Designing a nanobody against a bacterial DUF86 domain-containing protein

The target is a bacterial protein containing a DUF86 domain. The site is a helical surface, bordered by loops, that mixes hydrophobic and charged side chains.

Target sequence: MTNPSPLPRLTDIVEAIERIYKALGNISTFDDFKTDWQLQWIVERGVEIVSEASRHLSVELKERHPDIPWPKVAGIGNIIRHDYENVSLPIMWRLLEEYLPALEKVCRHELEVEIARRKTQQ

Starting nanobody sequence: QVQLVESGGGLVQPGGSLRLSCVASGFAVDTYGMNWFRQAPGKEREFVAGVRGARAYTYYADSVKGRFTVSRDDAKNTVYLQMNSLKPEDTGVYYCKRNPGAGGEDLWGQGTQVTVSS

In silico complex, binder last:
């Protein structure tokens, strides 16, 4: 029948991205990021939340947004879990810079669509 | 044909104001982190201000907080840097930078010169 509502997963993604950005503050370079272990832990957890929630989004939703590299987003949690000797730091920094802004835009758009759809179906 | 073009630099007296523009082509500015950097002669480029995320979170180097404002006009695909209360220490070439996107690399503009001199 019907797919489960994407609201919980989209909300998880958006909230995790917001918390990552607030924690980043004015850090704007990899060099500053790699010297701040507390920030690295916040980012790691936030990225794991984004990755896991993205795996639960429907194929139809993902097909509306083919410019998002959904398999890479879904796979980043495994890279983080198997990290040794800070190999994941450049990968996490690249995710922050490369994927999160466009992903946030897409997920906020889909949230608005779903909220509007539910209102017309009340 | 992805590019950034800065404009609005010039010569200004201390205490004056300038507004820099960074017009982007080939991508949407709200899908990347967009930063301003500056470089004085003989020094390394330093971060000035940036905007990131769909809700345009702004952030600033401590040396410019309260004097500079970064903003983004998504409809014009343009990032602005409003610089007020300019000091001689603000002199340098100002660069607009797009953080890398998926599969991409950093993108820098050519820079615009700001000179603050009495």
């Amino acid at each position: 029948m019907t797919n489960p509502s994407p609201l919980p997963r989209l909300t998880d993604i958006v909230e995790a991205i917001e918390r990552i950005y607030k924690a980043l503050g004015n850090i704007s370079t990899f060099d500053d990021f790699k010297t701040d272990w507390q920030l690295q832990w916040i980012v790691e957890r936030g990225v794991e939340i984004v990755s896991e929630a993205s795996r639960h989004l429907s194929v139809e939703l993902k097909e509306r947004h083919p410019d998002i590299p959904w398999p890479k987003v879904a796979g980043i949690g495994n890279i983080i879990r198997h990290d040794y000797e800070n190999v994941s730091l450049p990968i996490m920094w690249r995710l922050l810079e490369e994927y999160l802004p466009a992903l946030e835009k897409v997920c906020r758009h889909e949230l608005e669509v779903e909220i509007a759809r539910r209102k017309t179906q009340q | 044909q992805v590019q950034l073009v800065e404009s609005g630099g010039g010569l200004v007296q201390p205490g004056g104001s300038l507004r820099l523009s960074c017009v982007a082509s080939g991508f949407a500015v709200d899908t990347y982190g967009m930063n301003w950097f500056r470089q004085a002669p003989g020094k390394e480029r330093e971060f000035v201000a940036g905007v990131r995320g769909a809700r345009a979170y702004t952030y600033y180097a401590d040396s410019v907080k309260g004097r500079f404002t970064v903003s983004r006009d998504d409809a014009k695909n343009t990032v602005y840097l409003q610089m007020n209360s300019l000091k001689p220490e603000d002199t340098g070439v100002y660069y607009c930078k797009r953080n890398p996107g998926a599969g991409g690399e950093d993108l820098w503009g050519q820079g615009t010169q700001v000179t603050v001199s009495s």

All structures and effects described here come from a structural model and remain unverified by experiment. Residues are numbered sequentially along each chain, without antibody-specific numbering. Substitutions are always in the binder, and each variant is compared with the parent sequence, the best design up to that point.

1. Would the Asn35Ser/Gly53Met/Ala54Val/Tyr57Glu variant hurt the binder's grip on the target? Yes, it is predicted to weaken binding greatly. In the parent sequence, CDR2's Ala54 makes a backbone hydrogen bond to target Glu104, and Tyr57 rests against target Tyr21. The variant cannot be placed reliably, but glutamate is a poor substitute for an aromatic ring, and methionine may crowd position 53.

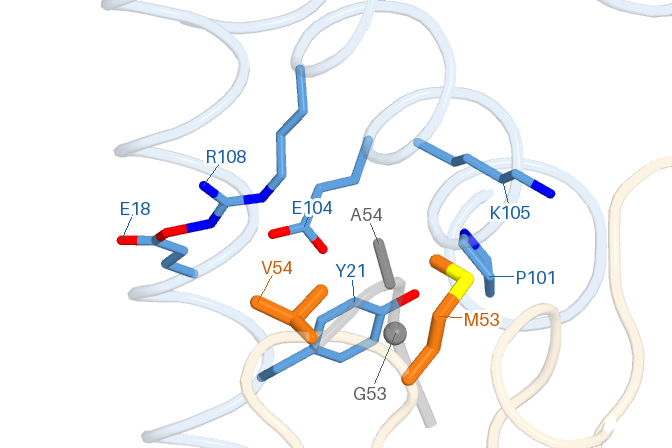
Ala54Val and Gly53Met near target Tyr21 and Glu104, with old side chains gray, new ones orange and target residues blue. Here and below, any dashes link polar atoms that lie close in one sampled model; the text goes by what most predictions agree on, which may be fewer bonds.

2. Does Tyr59Val/Ala102Ser weaken the interaction between binder and target? Yes, the predicted interaction is much weaker. Binder Tyr59 in CDR2 lies against target Asn26, and binder Ala102 in CDR3 against target Tyr99. No dependable pose emerges, though valine's shorter reach or serine's polarity could spoil these contacts.

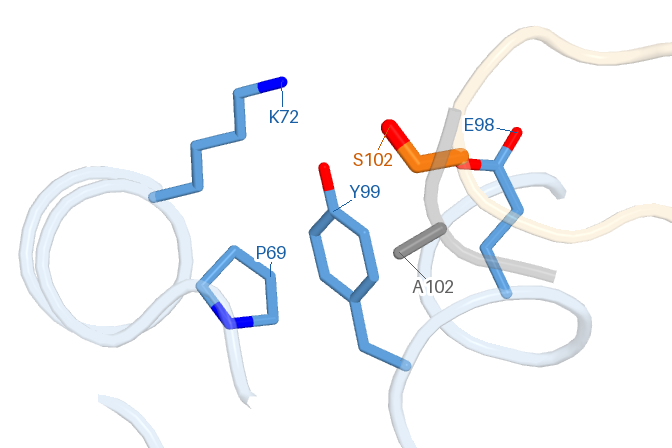
Ala102Ser near target Glu98 and Tyr99, overlaid on the parent sequence's pose.

3. How does Tyr32Leu/Arg52Tyr alter the way the binder recognises the target? Predicted recognition worsens sharply. CDR1's Tyr32 only grazes target Pro101, but CDR2's Arg52 lies along target Tyr21 and Leu24 and hydrogen-bonds to the backbone of target Gly25 and Ile27. The new pose is uncertain, but tyrosine probably cannot reproduce the bonds of arginine's guanidinium group.

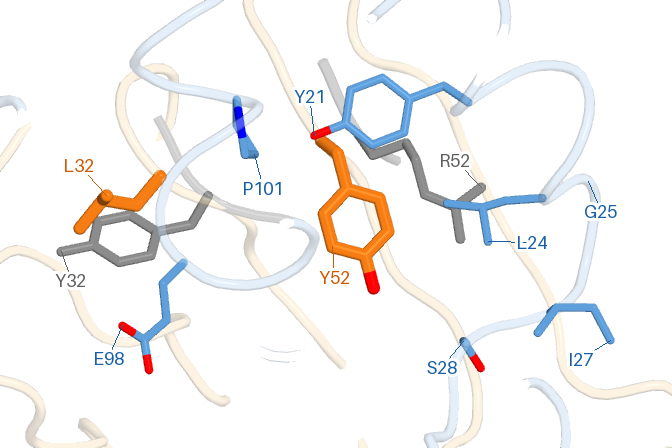
Arg52Tyr and Tyr32Leu with target Tyr21, Leu24, Gly25, Ile27 and Pro101.

4. Would Ala28Asp/Asn35Gln/Arg52Met/Pro100Asn loosen the binder's grip? Yes, modelled binding falls steeply, with no trustworthy pose. Binder Ala28 and Asn35 make only glancing contacts, whereas CDR3's Pro100 sits against target Glu97 and Glu98. Replacing proline may loosen that loop, and methionine offers none of the hydrogen-bond donors of binder Arg52.

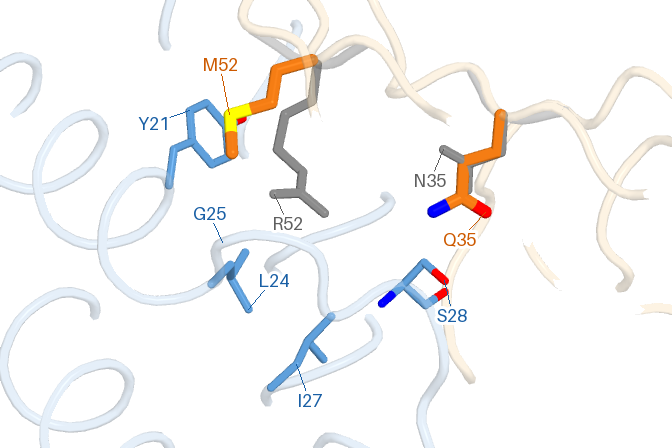
Arg52Met and Asn35Gln near target Tyr21, Ile27 and Ser28, overlaid on the parent sequence's pose.

5. Does Thr31Leu/Gly33Phe weaken the interaction? No, it is predicted to tighten considerably. In CDR1, Leu31 keeps threonine's contact with target Ala102. Where Gly33 only brushed target Pro101, phenylalanine nestles among target Tyr21, Leu24, Leu96, Glu97 and Pro101. Filling this largely hydrophobic pocket is the likely benefit, although neither substitution is tested alone. Binder Asn99 also gains a hydrogen bond to the target's Ser28 backbone, while binder Arg52 loses its bond to target Ile27. This variant becomes the parent sequence.

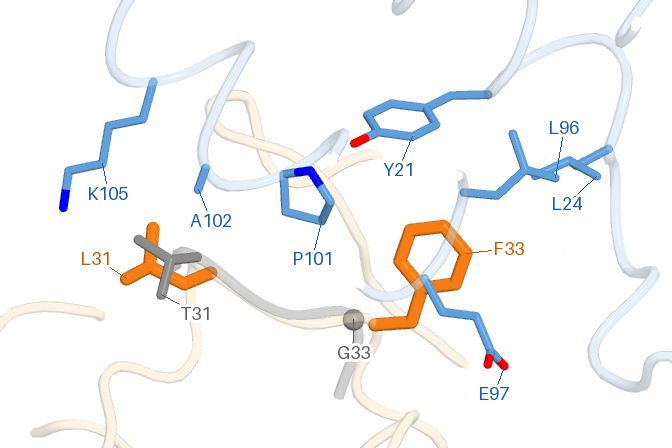
Gly33Phe and Thr31Leu with target Tyr21, Leu24, Leu96, Pro101 and Ala102.

6. How does Leu31Tyr/Ala54Glu/Arg55Asp/Tyr57Ile change recognition of the target? Recognition is expected to become far poorer. In the parent sequence, binder Arg55 forms a salt bridge with target Glu18, and binder Ala54 touches target Glu104. The variant has no reliable pose, but acids at both positions could repel those glutamates, despite the nearby target Arg108.

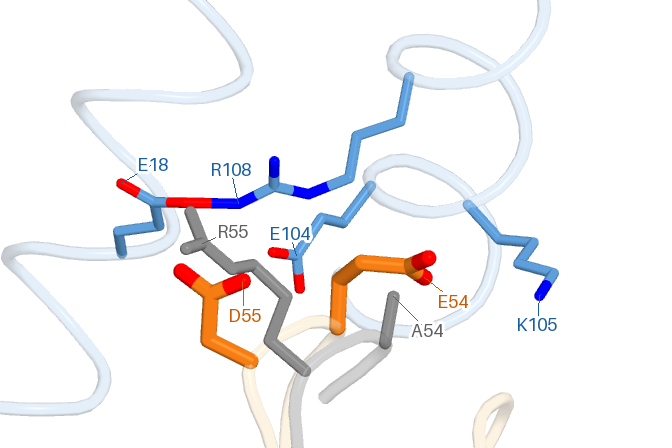
Arg55Asp and Ala54Glu near target Glu18, Glu104 and Arg108.

7. Would the Arg52Phe/Arg55His variant hurt the binder's hold? Yes, a large loss of binding is predicted. Binder Arg52 now hydrogen-bonds to the backbone of target Tyr21 and Gly25, which a phenyl ring cannot do. Histidine, shorter and mostly neutral, is unlikely to keep the salt bridge to target Glu18. The model finds no convincing placement to confirm either explanation.

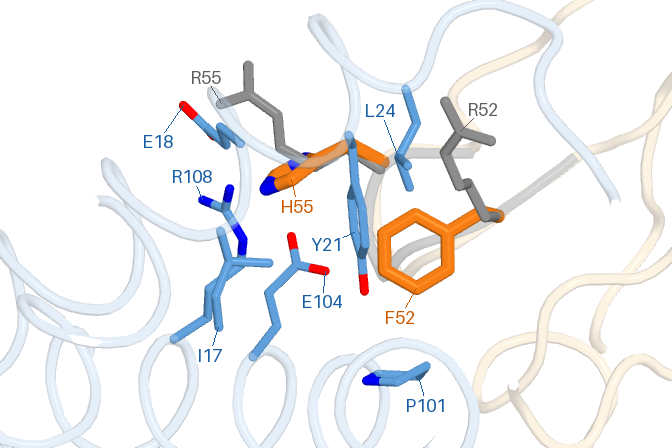
Arg52Phe and Arg55His near target Glu18, Tyr21 and Leu24, overlaid on the parent sequence's pose.

8. Does Gly53Ile/Tyr57Ile weaken the interaction? Yes, the computed interaction weakens greatly, and the pose becomes uncertain. Binder Gly53 lightly touches target Tyr21 and Glu104, possibly leaving little room for a branched side chain. Isoleucine also lacks the flat face that binder Tyr57 lays against target Tyr21 and Lys22.

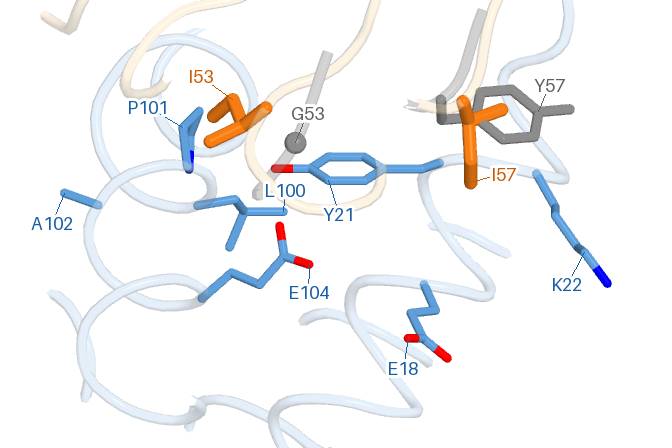
Gly53Ile and Tyr57Ile near target Tyr21, Lys22 and Glu104, overlaid on the parent sequence's pose.

9. How does Leu31Asn/Tyr32Trp/Arg52Leu/Gly103Leu affect recognition? Modelled recognition deteriorates badly, leaving no credible pose. Binder Tyr32 and Gly103 are marginal contacts in the parent sequence. More plausible causes are leucine's inability to make the hydrogen bonds of binder Arg52, and a polar asparagine facing target Ala102.

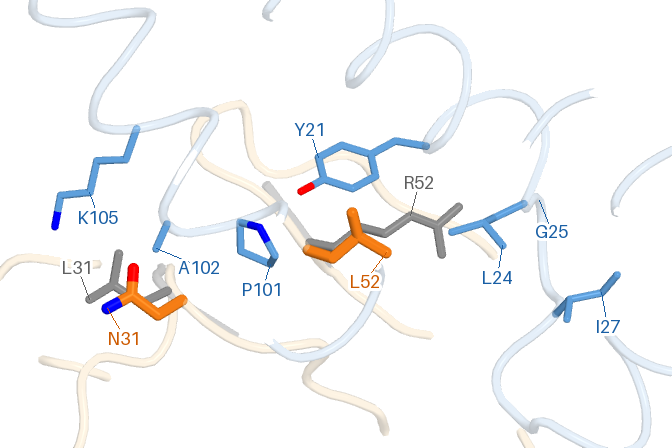
Arg52Leu and Leu31Asn near target Tyr21, Gly25 and Ala102.

10. Would Arg52Lys/Tyr57Lys/Tyr59Gln/Gly103Phe hurt the binder's grip? Yes, predicted binding is much weaker, and the binder cannot be positioned with confidence. Lysine keeps the charge at position 52 but lacks arginine's planar array of donors. CDR2 also gives up the rings that meet target Tyr21, Lys22, Gly25 and Asn26, so charge alone cannot be judged here.

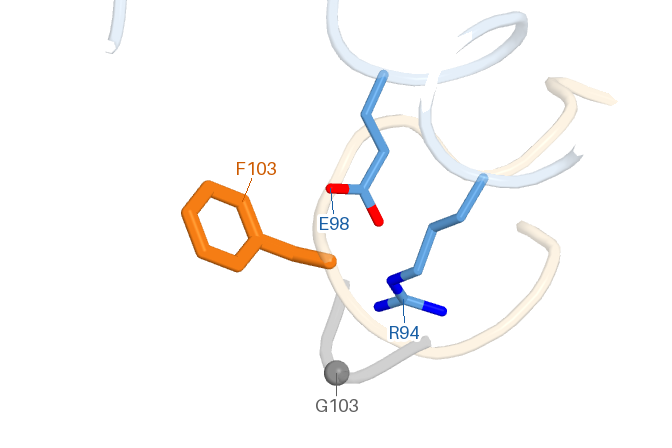
Gly103Phe near target Arg94 and Glu98, overlaid on the parent sequence's pose.

11. Does Gly53Trp/Asn99Arg weaken the interaction? Yes, it is expected to weaken severely. CDR3's Asn99 hydrogen-bonds to target Glu97 and the target's Ser28 backbone. Arginine might seem suited to a glutamate, but could be too long for this bridge, and tryptophan may not fit at position 53. Without a dependable pose, both remain conjectures.

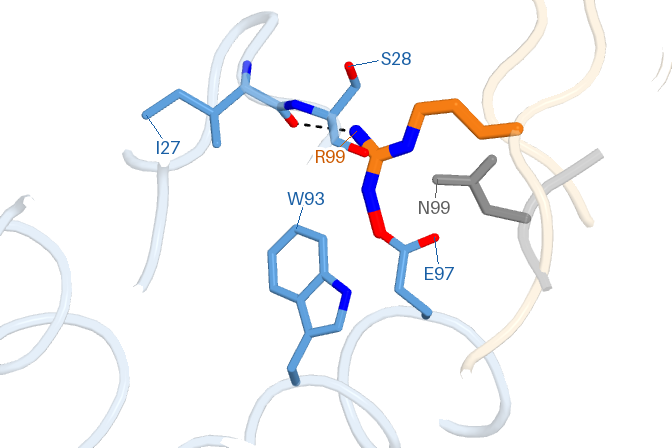
Asn99Arg near target Ser28, Trp93 and Glu97.

12. How does Leu31Pro/Phe33Ser/Asn35Asp/Gly103Asp alter recognition? Predicted recognition is far worse, despite added hydrogen bonds. Binder Ser33 bonds to target Glu97, Asp35 to target Ser28, and Arg52 again to target Ile27. Binder Pro31 meets target Pro101 instead of Ala102, and Asp103 only skims the surface. The polar gains apparently cannot repay the loss of phenylalanine from the pocket.

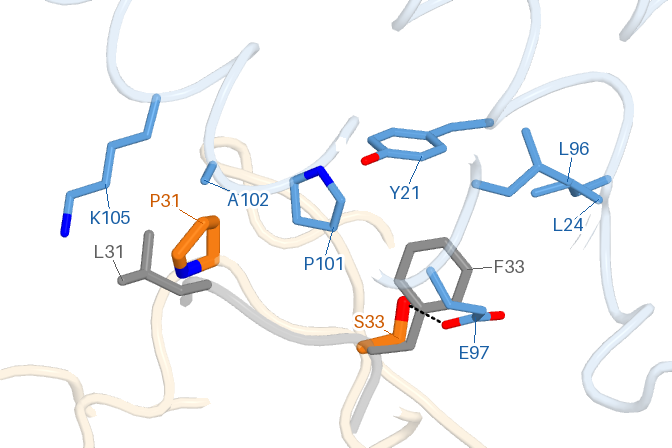
Phe33Ser and Leu31Pro with target Tyr21, Leu96, Glu97, Pro101 and Ala102.

13. Would the Asn35Leu/Tyr57Pro variant hurt the binder's hold? Yes, computed binding drops a long way. Neither new residue keeps a stable contact, so the support of binder Tyr57 against target Tyr21 and Lys22 disappears. Binder Phe33 also shifts from target Tyr21, Leu24 and Glu97 toward Asn26 and Ser28, suggesting that changes nearby can unseat the ring.

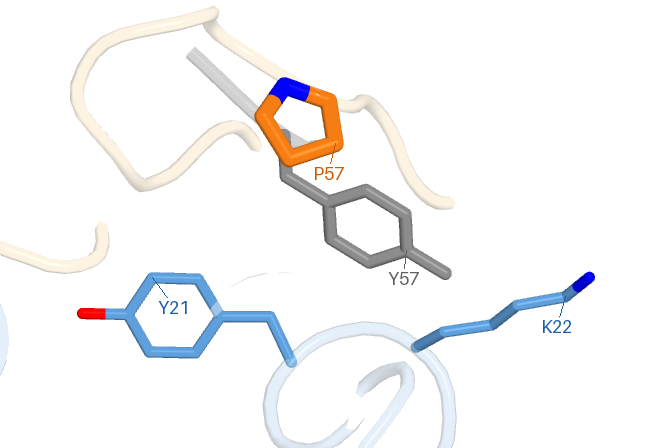
Tyr57Pro beside target Tyr21 and Lys22.

14. Does Leu31Gln/Tyr32Ile/Gly53Phe/Ala54Tyr weaken the interaction? Yes, the model predicts a much weaker interaction and settles on no pose. Aromatic rings replace small CDR2 residues close to target Tyr21 and Glu104. Crowding there could disrupt the backbone hydrogen bond from binder position 54, though the CDR1 substitutions may contribute.

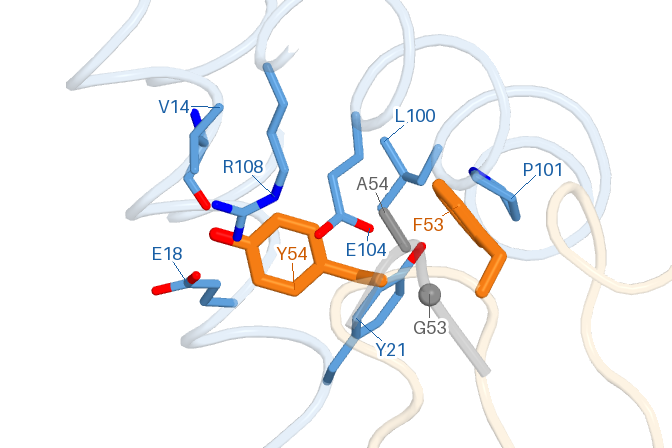
Ala54Tyr and Gly53Phe near target Tyr21, Glu104 and Arg108, overlaid on the parent sequence's pose.

15. How does Ala102Ile/Gly104Asn change recognition? Recognition is predicted to improve. Binder position 102 has no consistent contact before or after, and position 104 loses a faint one with target Arg94. The contacts therefore do not explain the gain, which might reflect a change in CDR3's shape. Both substitutions enter the parent sequence.

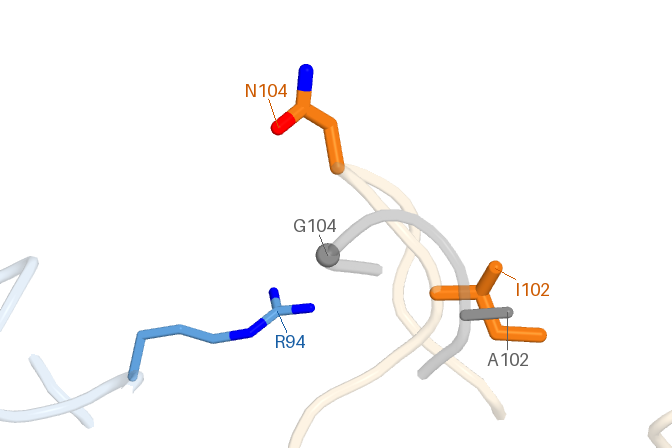
Ala102Ile and Gly104Asn with target Arg94.

16. Would Leu31Trp/Ala54Val/Glu105Gly/Asp106Pro hurt the binder's grip? No, it is predicted to strengthen it. Binder Trp31 extends leucine's contact with target Ala102 to Lys105 and Val106. Binder Val54 keeps the backbone hydrogen bond to target Glu104 and adds contact with target Lys105 and Arg108. Broader nonpolar coverage of this helix plausibly helps, although the CDR3 substitutions, which make no lasting contact, could act indirectly. Elsewhere, binder Lys65 reaches target Asn26, and binder Phe33 loses touch with target Leu24. Ala54Val also appeared in variant 1, so its companions probably caused that loss. All four substitutions are carried forward.

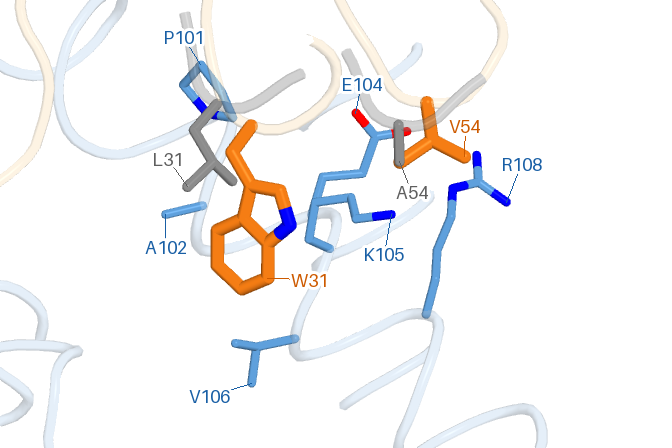
Ala54Val and Leu31Trp with target Ala102, Glu104, Lys105, Val106 and Arg108.

17. Does Trp31Thr/Phe33Gly/Val54Ala/Ile102Ala weaken the interaction? Yes, the predicted interaction weakens greatly as these positions return to their starting residues. Binder Gly33 vacates the pocket, Thr31 no longer reaches target Val106, and Ala54 loses target Lys105 and Arg108. Binder Ile102, which in the current parent sequence rests against target Ile68, Pro69 and Tyr99, gives way to an alanine that only grazes target Glu98. Hydrophobic bulk seems to matter collectively, though no single share can be separated.

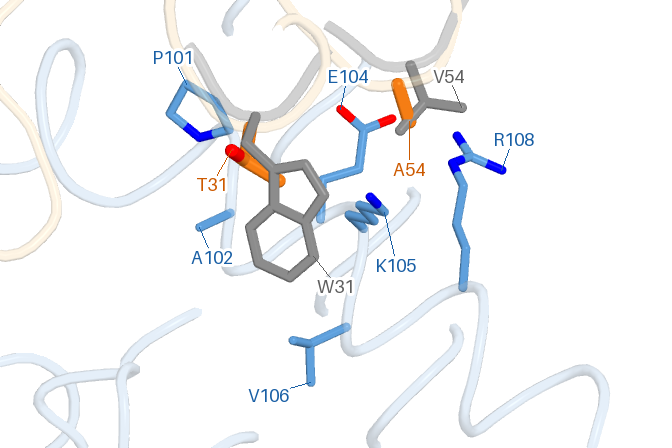
Trp31Thr and Val54Ala with target Ala102, Glu104, Lys105, Val106 and Arg108.

18. How does Phe33Leu/Arg52His alter recognition? Modelled recognition worsens greatly. Binder Leu33 stays in the pocket but misses target Leu96, while His52 only brushes target Tyr21 and Leu24 and loses arginine's backbone hydrogen bonds. Binder Tyr59 moves from target Asn26 and Ser28 toward Tyr21 and Leu24, evidently without making up the loss.

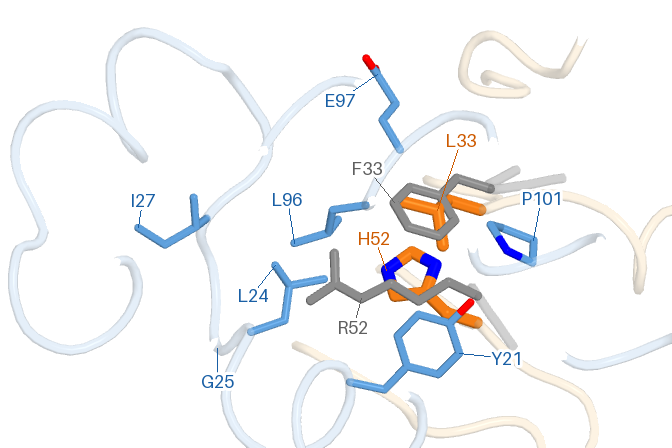
Phe33Leu and Arg52His with target Tyr21, Leu24, Gly25, Ile27 and Leu96.

The best design overall is variant 16, which has a confidently modelled interface and is predicted to bind far better than the starting nanobody. It carries Thr31Trp/Gly33Phe/Ala54Val/Ala102Ile/Gly104Asn/Glu105Gly/Asp106Pro.

Final sequence: QVQLVESGGGLVQPGGSLRLSCVASGFAVDWYFMNWFRQAPGKEREFVAGVRGVRAYTYYADSVKGRFTVSRDDAKNTVYLQMNSLKPEDTGVYYCKRNPGIGNGPLWGQGTQVTVSS

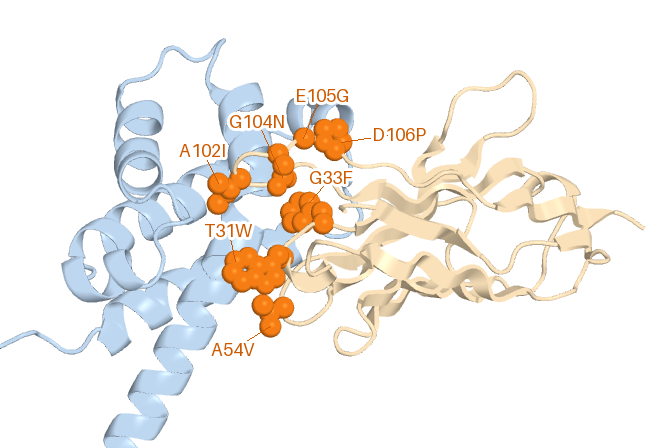
The final complex, with the target pale blue, the binder pale orange and side chains that differ from the start as orange spheres.

For this target, the predictions favor hydrophobic packing framed by well-placed polar contacts. Binder position 33 suits phenylalanine, which fills the pocket formed by target Tyr21, Leu96, Glu97 and Pro101. Tryptophan at 31 and valine at 54 cover the helix around target Lys105, and isoleucine at 102 meets target Ile68, Pro69 and Tyr99.

They also favor keeping binder Arg52 for its hydrogen bonds to the target's loop backbone, Asn99 for its bond to target Glu97, and the tyrosines at 57 and 59. Binder Asp30 and Arg55 supply salt bridges to target Lys105 and Glu18, respectively.

The predictions argue against replacing binder Arg52 or Tyr57, adding bulk at position 53, placing acids at 54 and 55, or trading the ring at 33 for a smaller side chain. Because every variant combines substitutions, these preferences are inferences from groups of changes.